Target, Trafficking protein particle complex subunit 2-like protein from Panagrolaimidae: MLLCISILAADQPPLYFRCIPCDASRENDLRLFVYSSLDVFDEKATSSRPDQELFLGSLFLNNKFKSYGYLTNTQIKFLAVIDATNPTLKEQDLRALFKKVHQGYSAAICNPFYELGTPIQSRALNALVDNRVD

Starting antibody Fv, numbered sequentially along each chain: VH: EVQLVQSGAEVKKPGSSVKVSCKASGGTFSKSEFSWVRQAPGQGLEWMGGIIISTGTANYAQKFQGRVTITADESTSTAYMELSSLRSEDTAVYYCARAPTSYSTNLDSWGQGTLVTVSS VL: NFMLTQPHSVSESPGKTVTISCTRSSGDIELYLMYWYQQRPGSAPTTVIYRNNLRPSGVPDRFSGSIDSSSNSASLTISGLKTEDEADYYCQSYDYFEYIWVFGGGTKLTVL

Backbone model:
Amino acid sequence: MLLCISILAADQPPLYFRCIPCDASRENDLRLFVYSSLDVFDEKATSSRPDQELFLGSLFLNNKFKSYGYLTNTQIKFLAVIDATNPTLKEQDLRALFKKVHQGYSAAICNPFYELGTPIQSRALNALVDNRVD
Amino acid sequence: EVQLVQSGAEVKKPGSSVKVSCKASGGTFSKSEFSWVRQAPGQGLEWMGGIIISTGTANYAQKFQGRVTITADESTSTAYMELSSLRSEDTAVYYCARAPTSYSTNLDSWGQGTLVTVSS
Amino acid sequence: NFMLTQPHSVSESPGKTVTISCTRSSGDIELYLMYWYQQRPGSAPTTVIYRNNLRPSGVPDRFSGSIDSSSNSASLTISGLKTEDEADYYCQSYDYFEYIWVFGGGTKLTVL
């Protein structure tokens, strides 16, 4: 079950963070887990991997959460966090999810009203993240 | 593969200042974060502050806020820590330590330490 | 805004196993990363465990790390103790809200 998606540029607060379902305490825990996953992200990003492979695989796992990473050629980091106690999503599903999220991201930043470097506010991206299981 | 070489030992009088240098070789200086950690005789490790090289942002432990200044010079790959208004309890070994990126929380390289003795 | 509490000292005989605890005062320990450093007398610290349970190259596999959510603590375990393991050991974590590095008080390991 997908718990959150985050999109980050280097050395900046997240451009996008959406959790499902979201309340203040769960959101804080997921934000902390994303930060811990970024430590592993940099190590995975510098390791050898196939050409054109943007998917980094799993990053970090604890008793509650598991994270997966995806790095664009423009150095934008995507993280997905799933429920580790009920792992219904396979790596194939996460690859497809990241590809869709990447497309939604590209559409959002190409919007002429979007100001670069600010948080992304996109109803289309939100709907994509909210409906990924259904 | 990353080496951190610190400046030599110093003896200081109370009320003075000390500036310790930490020269990095190997690795990528511009992407790293450098921390300063001190150890008084017979005591544990105490984090003083650090600097993210890419942004120039320094953060300080509350205990040292106002007395410590941490800077870096990218052209020489050198980080600096200056501690002012020295007291006898500031007698310690001062270490620099490196995190390889601004997101890493691993201190993977440590300098040899610089003994600062504050005597009246 | 958390502290890491370690026992002041532990001792054990060569060949035995010792466990050094590190208890986090607040926040769920499984959401953070724990690091362990060894410091021999007169030397700078060196990493023996990173990211909770991983060993850097050159660290023997008799060193292991673990997290226990129920006690909100981390543990460094050293099996097959050798006299060369006699050192001070520190746990460390990071405060993502205050941007500060937090060390435990340190544990002196004596190998008798």
């Amino acid at each position: 079950m997908l718990l959150c998606i985050s999109i980050l540029a280097a050395d900046q607060p997240p451009l996008y963070f959406r959790c499902i379902p979201c309340d203040a305490s769960r959101e804080n825990d997921l934000r902390l887990f994303v930060y811990s996953s970024l430590d592993v992200f940099d190590e995975k990003a510098t390791s050898s991997r196939p050409d054109q492979e943007l998917f980094l695989g799993s990053l970090f796992l604890n008793n509650k959460f598991k994270s997966y990473g995806y790095l664009t050629n423009t150095q934008i980091k995507f993280l997905a966090v799933i429920d580790a106690t009920n792992p219904t999503l396979k790596e194939q599903d996460l690859r497809a999810l990241f590809k869709k999220v990447h497309q939604g991201y590209s559409a959002a930043i190409c919007n002429p009203f979007y100001e670069l470097g600010t948080p992304i506010q996109s109803r289309a991206l939100n709907a994509l993240v909210d409906n990924r299981v259904d | 593969e990353v080496q951190l070489v610190q400046s030599g030992a110093e003896v200081k009088k109370p009320g003075s200042s000390v500036k310790v240098s930490c020269k990095a070789s190997g690795g990528t200086f511009s992407k790293s974060e450098f921390s300063w950690v001190r150890q008084a005789p017979g005591q544990g490790l105490e984090w003083m502050g650090g600097i993210i090289i890419s942004t120039g942002t320094a953060n300080y432990a509350q205990k040292f806020q106002g007395r410590v200044t941490i800077t870096a010079d990218e052209s020489t790959s050198t980080a600096y820590m200056e501690l002012s208004s020295l007291r006898s309890e500031d007698t310690a070994v001062y270490y620099c330590a490196r995190a390889p990126t601004s997101y890493s929380t691993n201190l993977d390289s440590w300098g040899q330490g610089t003994l600062v003795t504050v005597s009246s | 805004n958390f502290m890491l509490t370690q026992p002041h000292s532990v001792s054990e005989s060569p060949g035995k196993t010792v466990t050094i605890s590190c208890t986090r005062s607040s926040g769920d320990i499984e959401l953070y990363l724990m690091y362990w450093y060894q410091q021999r007398p007169g030397s700078a610290p060196t990493t023996v465990i990173y990211r909770n349970n991983l060993r850097p190259s050159g660290v023997p596999d008799r060193f292991s790390g673990s997290i226990d959510s129920s006690s909100n603590s981390a543990s460094l375990t050293i099996s097959g103790l050798k006299t060369e393991d006699e050192a001070d050991y520190y746990c460390q974590s990071y405060d993502y809200f205050e941007y500060i590095w937090v060390f435990g008080g340190g544990t002196k390991l004596t190998v008798l």

Every structure here, and every gain, loss or lack of change in binding, was computed rather than measured.

## Mutant 1: VL p.Tyr32His

In the starting design, the first template, VL Tyr32 of CDR-L1 rested against target Leu32. With histidine there, computed binding went down sharply. The mutant could not be placed reliably on the target; the smaller, more polar ring may have supported the loop poorly.

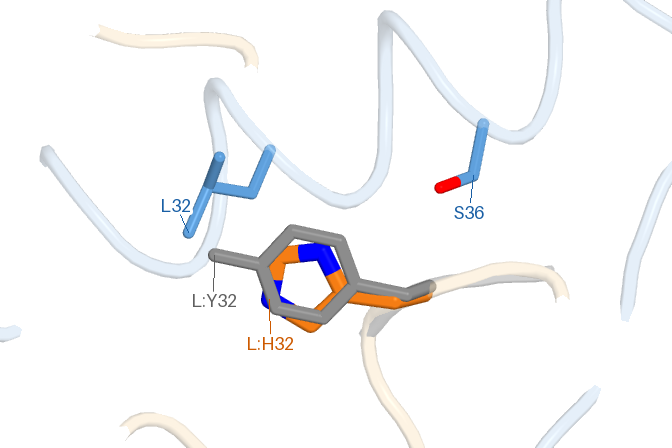
VL p.Tyr32His, with the old side chain in gray, the new one in orange, and target Leu32 and Ser36 in blue. Throughout, dashed lines are the polar contacts of just the one model drawn; the text goes by what most predictions agree on, which may be fewer bonds.

## Mutant 2: VH p.Lys31Arg

VH Lys31, in CDR-H1, had no consistent contact with the target. The arginine mutant scored above the template and took its place. Arginine found no lasting partner either, but VH Tyr103 gained contact with target Asp11 and a hydrogen bond to the target Gln12 backbone, while VL Arg51 settled against target Asp39. The benefit was presumably indirect.

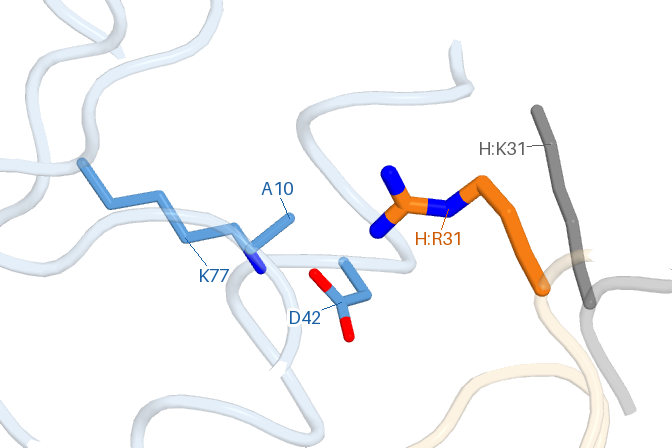
VH p.Lys31Arg with target Ala10, Asp42 and Lys77.

## Mutant 3: VL p.Tyr32Leu

Leucine replaced the VL Tyr32 ring that lay against target Leu32. Predicted affinity was lower. The new side chain only grazed target Leu32, Ser36 and Phe60, two contacts elsewhere disappeared, and VL Asp28 came near the like-charged target Asp29. Hydrophobicity alone apparently could not substitute for tyrosine's shape.

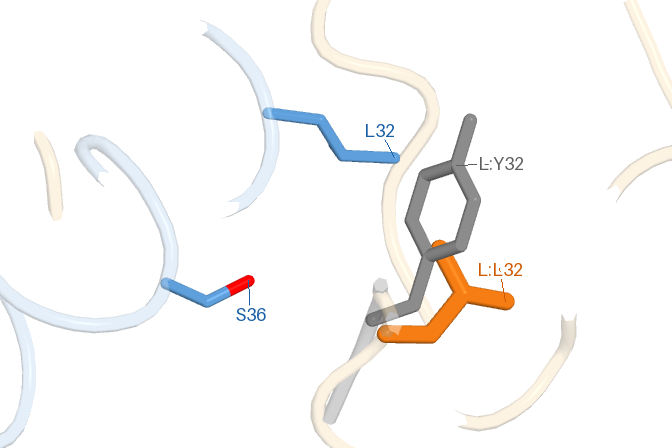
VL p.Tyr32Leu with target Leu32 and Ser36.

## Mutant 4: VL p.Tyr32Asp

This replacement put a short acidic side chain where VL Tyr32 met target Leu32. It was predicted to destabilize the complex severely. No dependable binding geometry emerged, plausibly because a carboxylate suited its nonpolar neighbor poorly.

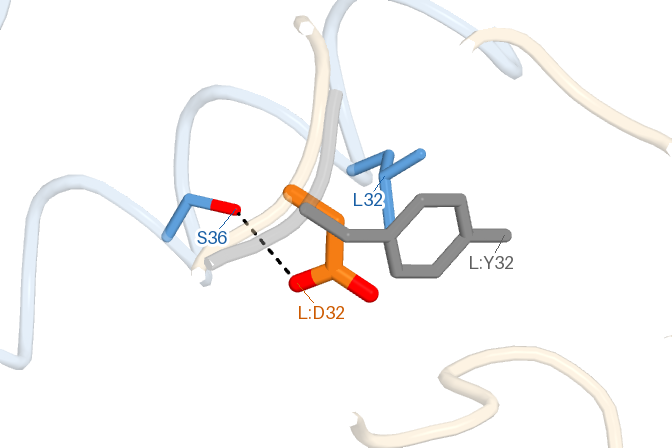
VL p.Tyr32Asp with target Leu32 and Ser36.

## Mutant 5: VL p.Glu30Gly

VL Glu30, in CDR-L1, touched target Asn62 and Asn63 and hydrogen-bonded to both. Computed binding went up with glycine, and this mutant became the template. Only the backbone bond to target Asn62 survived there. VL Leu31 gained contact with target Phe33, although CDR-H3 lost two packing contacts. Removing a negative charge near an acidic target surface may have outweighed the losses.

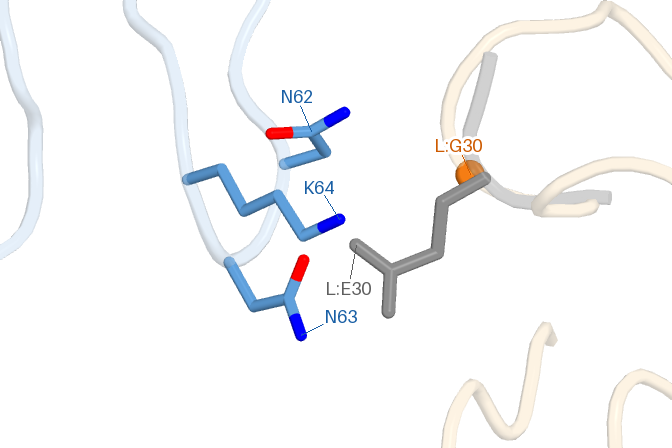
VL p.Glu30Gly with target Asn62, Asn63 and Lys64.

## Mutant 6: VH p.Tyr103Asn

VH Tyr103, in CDR-H3, leaned on target Leu38 and hydrogen-bonded to the target Ala9 backbone. The asparagine mutant was expected to be a stronger binder and was carried forward. VH Asn103 still touched target Leu38, and it also contacted and hydrogen-bonded to target Asp42. VH Thr101 regained its packing against that aspartate, while VH Ser104 lost a bond to target Asp39. A compact hydrogen-bond donor seemed to suit this acidic patch.

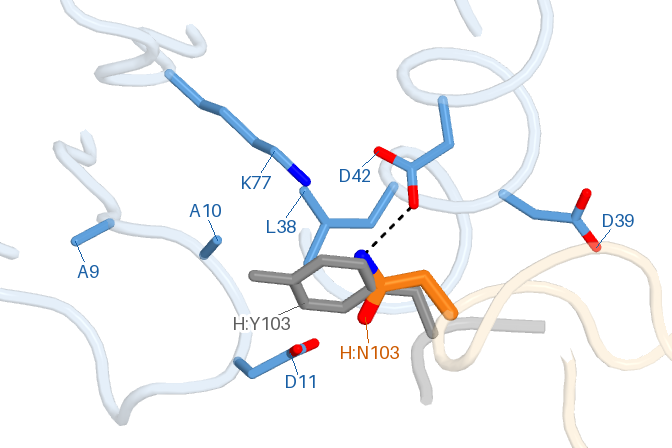
VH p.Tyr103Asn with target residues including Ala9, Leu38 and Asp42.

## Mutant 7: VH p.Thr105Lys

VH Thr105, also in CDR-H3, hydrogen-bonded to target Asp39 through its backbone. Predicted affinity was higher with lysine, which joined the template. The backbone bond persisted, VL Arg51 gained a salt bridge to target Asp39, and VL Tyr96 lost contact with target Ser36. Lysine made no new contact itself, so longer-range attraction to the acidic helix was a possible explanation.

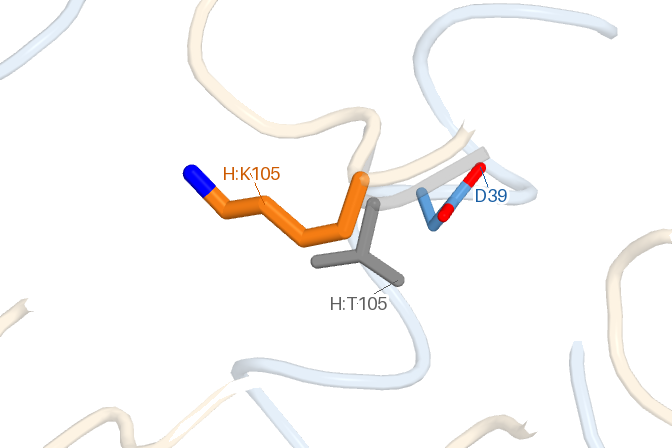
VH p.Thr105Lys with target Asp39.

## Mutant 8: VL p.Leu31Phe

VL Leu31, in CDR-L1, nestled among target Asp29, Leu32, Phe33 and Phe65, its backbone bonded to target Ser36. Phenylalanine left computed binding essentially unchanged and was not kept. It preserved all those contacts, though the salt bridge from VL Asp28 to target Lys64 was lost. The site appeared to tolerate a larger hydrophobic group without rewarding it.

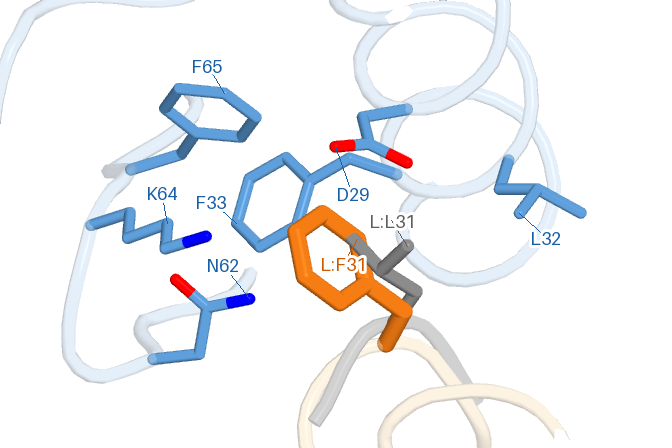
VL p.Leu31Phe with target residues including Leu32, Phe33, Lys64 and Phe65.

## Mutant 9: VL p.Leu31Lys

Lysine replaced VL Leu31 amid the same target residues, Asp29, Leu32, Phe33 and Phe65. The mutant scored far below the template. Its position on the target was uncertain, but burying a charge among mostly nonpolar side chains probably cost more than the nearby aspartate could repay.

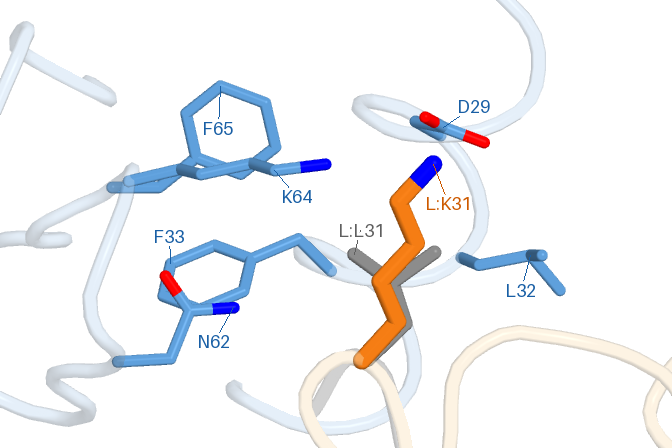
VL p.Leu31Lys, laid onto the template's pose, with target residues including Asp29, Leu32, Phe33 and Phe65.

## Mutant 10: VL p.Gly30Gln

VL Gly30 held target Asn62 by a backbone hydrogen bond alone. Predicted affinity was about the same with glutamine, so glycine stayed. Glutamine restored packing with target Asn62 and Asn63 and hydrogen bonds to the latter, while VL Leu31 lost target Phe33. Since two very different neutral residues performed alike, the original glutamate's drawback was likely its charge.

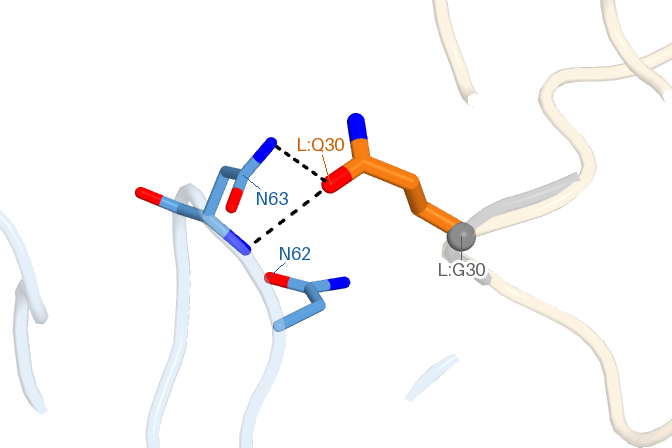
VL p.Gly30Gln with target Asn62 and Asn63.

## Mutant 11: VL p.Arg51Tyr

VL Arg51, in CDR-L2, lay against target Asp39 and Val40 and formed salt bridges with target Asp39 and Glu43. The tyrosine mutant scored about level with the template, which was retained. Tyrosine touched all three residues and hydrogen-bonded to target Asp39, and VL Tyr50 reached target Glu43. These interactions seemed to compensate for the lost ion pairs.

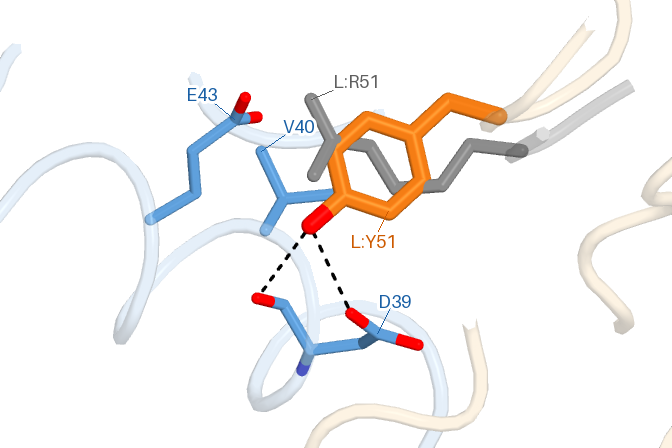
VL p.Arg51Tyr with target Asp39, Val40 and Glu43.

## Mutant 12: VL p.Tyr96Leu

VL Tyr96, in CDR-L3, sat against target Leu32 and Tyr35. The leucine mutant was expected to be a weaker binder. It touched the same residues, so the contacts did not explain the decline; perhaps the broad ring covered them better.

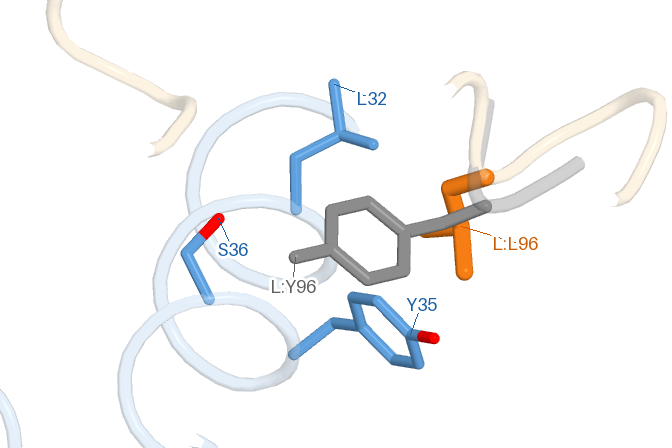
VL p.Tyr96Leu with target Leu32, Tyr35 and Ser36.

## Mutant 13: VL p.Phe97Tyr

VL Phe97, in CDR-L3, contacted target Leu32. Computed binding held steady with tyrosine, and the template was unchanged. The ring kept its contact and added a hydrogen bond to target Asn28, while VH Ser104 regained its bond to target Asp39. These bonds may simply have replaced equivalent ones to water.

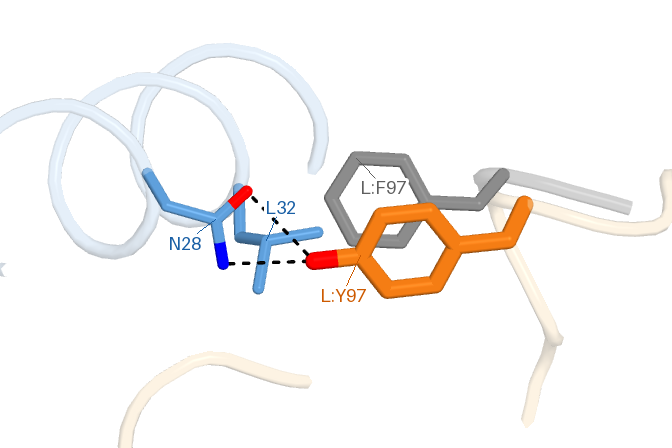
VL p.Phe97Tyr with target Asn28 and Leu32.

## Mutant 14: VL p.Phe97His

Histidine took the place of VL Phe97 beside target Leu32. The replacement was predicted to leave the complex about as stable and was not adopted. Histidine merely brushed target Asn28 and Leu32, suggesting that close packing here contributed little.

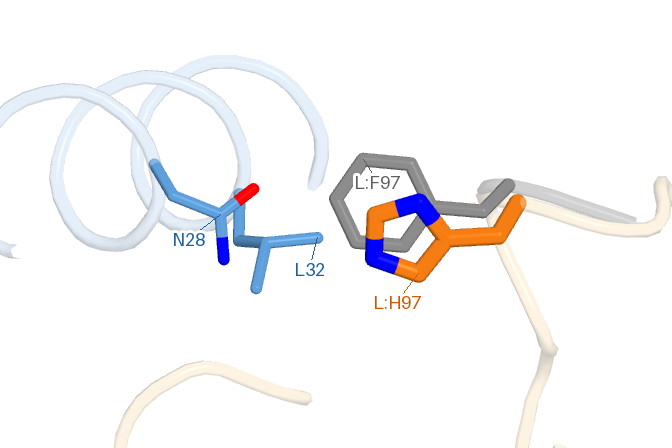
VL p.Phe97His with target Asn28 and Leu32.

## Mutant 15: VH p.Asn103Ile

VH Asn103 touched target Leu38 and Asp42 and hydrogen-bonded to the latter. With isoleucine, predicted affinity was lower. Only the contact with target Leu38 remained; VH Thr101 also let go of target Asp42, and VH Ser54 lost its bond to target Asp11. The amide had probably helped organize a wider polar network.

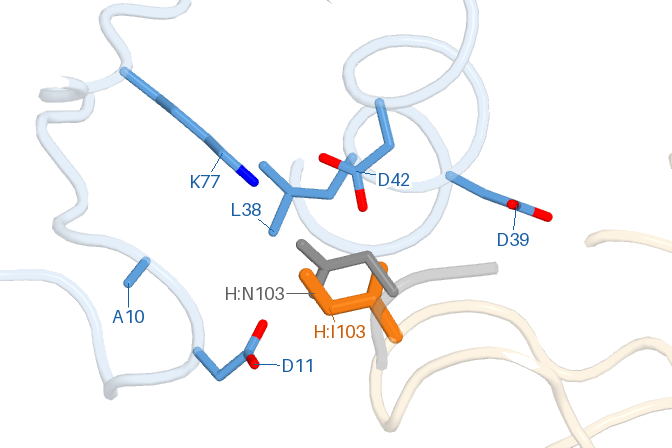
VH p.Asn103Ile with target residues including Asp11, Leu38 and Asp42.

## Mutant 16: VL p.Asp28Gln

VL Asp28, in CDR-L1, formed a salt bridge with target Lys64. Computed binding went down steeply with glutamine, and no trustworthy arrangement of the complex was found. Mutant 8 had lost the same bridge at no net cost, so aspartate may also have helped shape the loop.

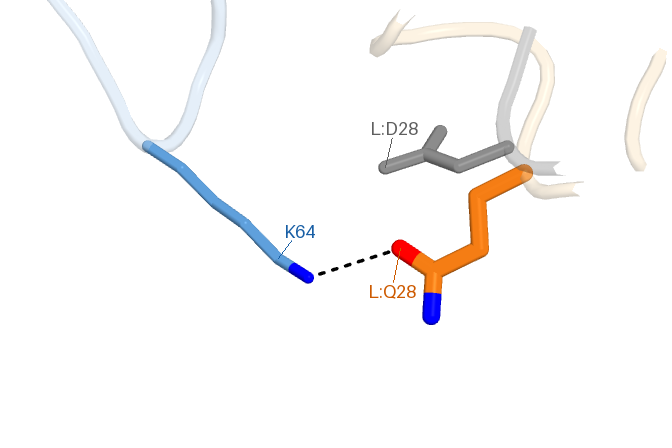
VL p.Asp28Gln with target Lys64.

## Mutant 17: VL p.Tyr32Trp

Tryptophan replaced VL Tyr32 against target Leu32. The mutant scored far below the template. That contact persisted, leaving no obvious cause, although the bulkier ring may have strained the local fit. Together, the replacements here suggested a need for tyrosine's particular size and shape.

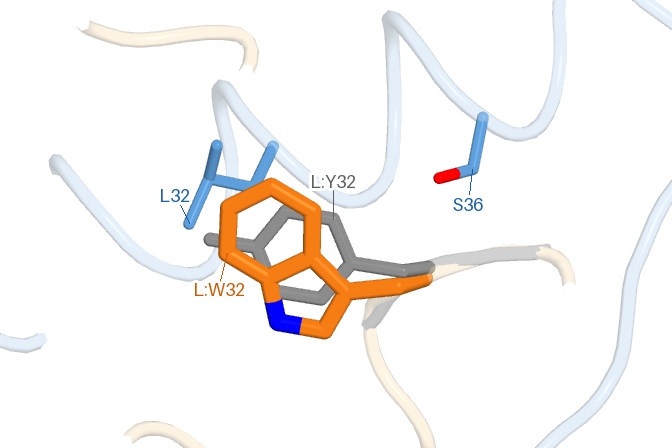
VL p.Tyr32Trp with target Leu32 and Ser36.

## Final design

Mutant 7 was the best overall, combining VH p.Lys31Arg/p.Tyr103Asn/p.Thr105Lys with VL p.Glu30Gly. Its predicted affinity was far higher than the starting design's, and its interface was modelled with confidence.

Final sequence: VH: EVQLVQSGAEVKKPGSSVKVSCKASGGTFSRSEFSWVRQAPGQGLEWMGGIIISTGTANYAQKFQGRVTITADESTSTAYMELSSLRSEDTAVYYCARAPTSNSKNLDSWGQGTLVTVSS VL: NFMLTQPHSVSESPGKTVTISCTRSSGDIGLYLMYWYQQRPGSAPTTVIYRNNLRPSGVPDRFSGSIDSSSNSASLTISGLKTEDEADYYCQSYDYFEYIWVFGGGTKLTVL

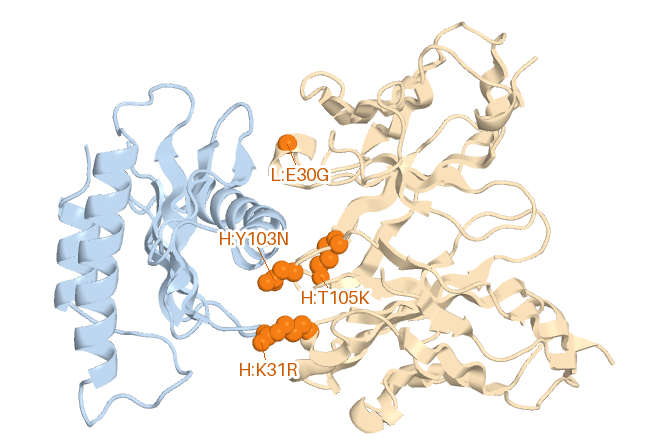
The whole final complex, with the target pale blue, the binder pale orange and side chains that differ from the start as orange spheres.

## What the predictions favored

Around target Leu32, Phe33, Tyr35 and Phe65, the predictions favored well-fitted nonpolar packing: leucine or phenylalanine at VL 31, and tyrosine at VL 32 and VL 96. Nearby, they preferred aspartate at VL 28, facing target Lys64, and a neutral residue at VL 30. VL 97 accepted all three rings examined.

Along acidic target Asp39, Asp42 and Glu43, they favored hydrogen-bond donors and positive charge: asparagine at VH 103, lysine at VH 105, and arginine or tyrosine at VL 51. Arginine was preferred at VH 31 despite lacking a steady contact. VH Ser54, Thr101 and Ser102 and VL Leu33 and Tyr35 completed the modelled interface but were never varied.

The predictions argued most strongly against lysine at VL 31, glutamine at VL 28 and replacing VL Tyr32. They also disfavored trading VL Tyr96 or VH Asn103 for a branched aliphatic side chain.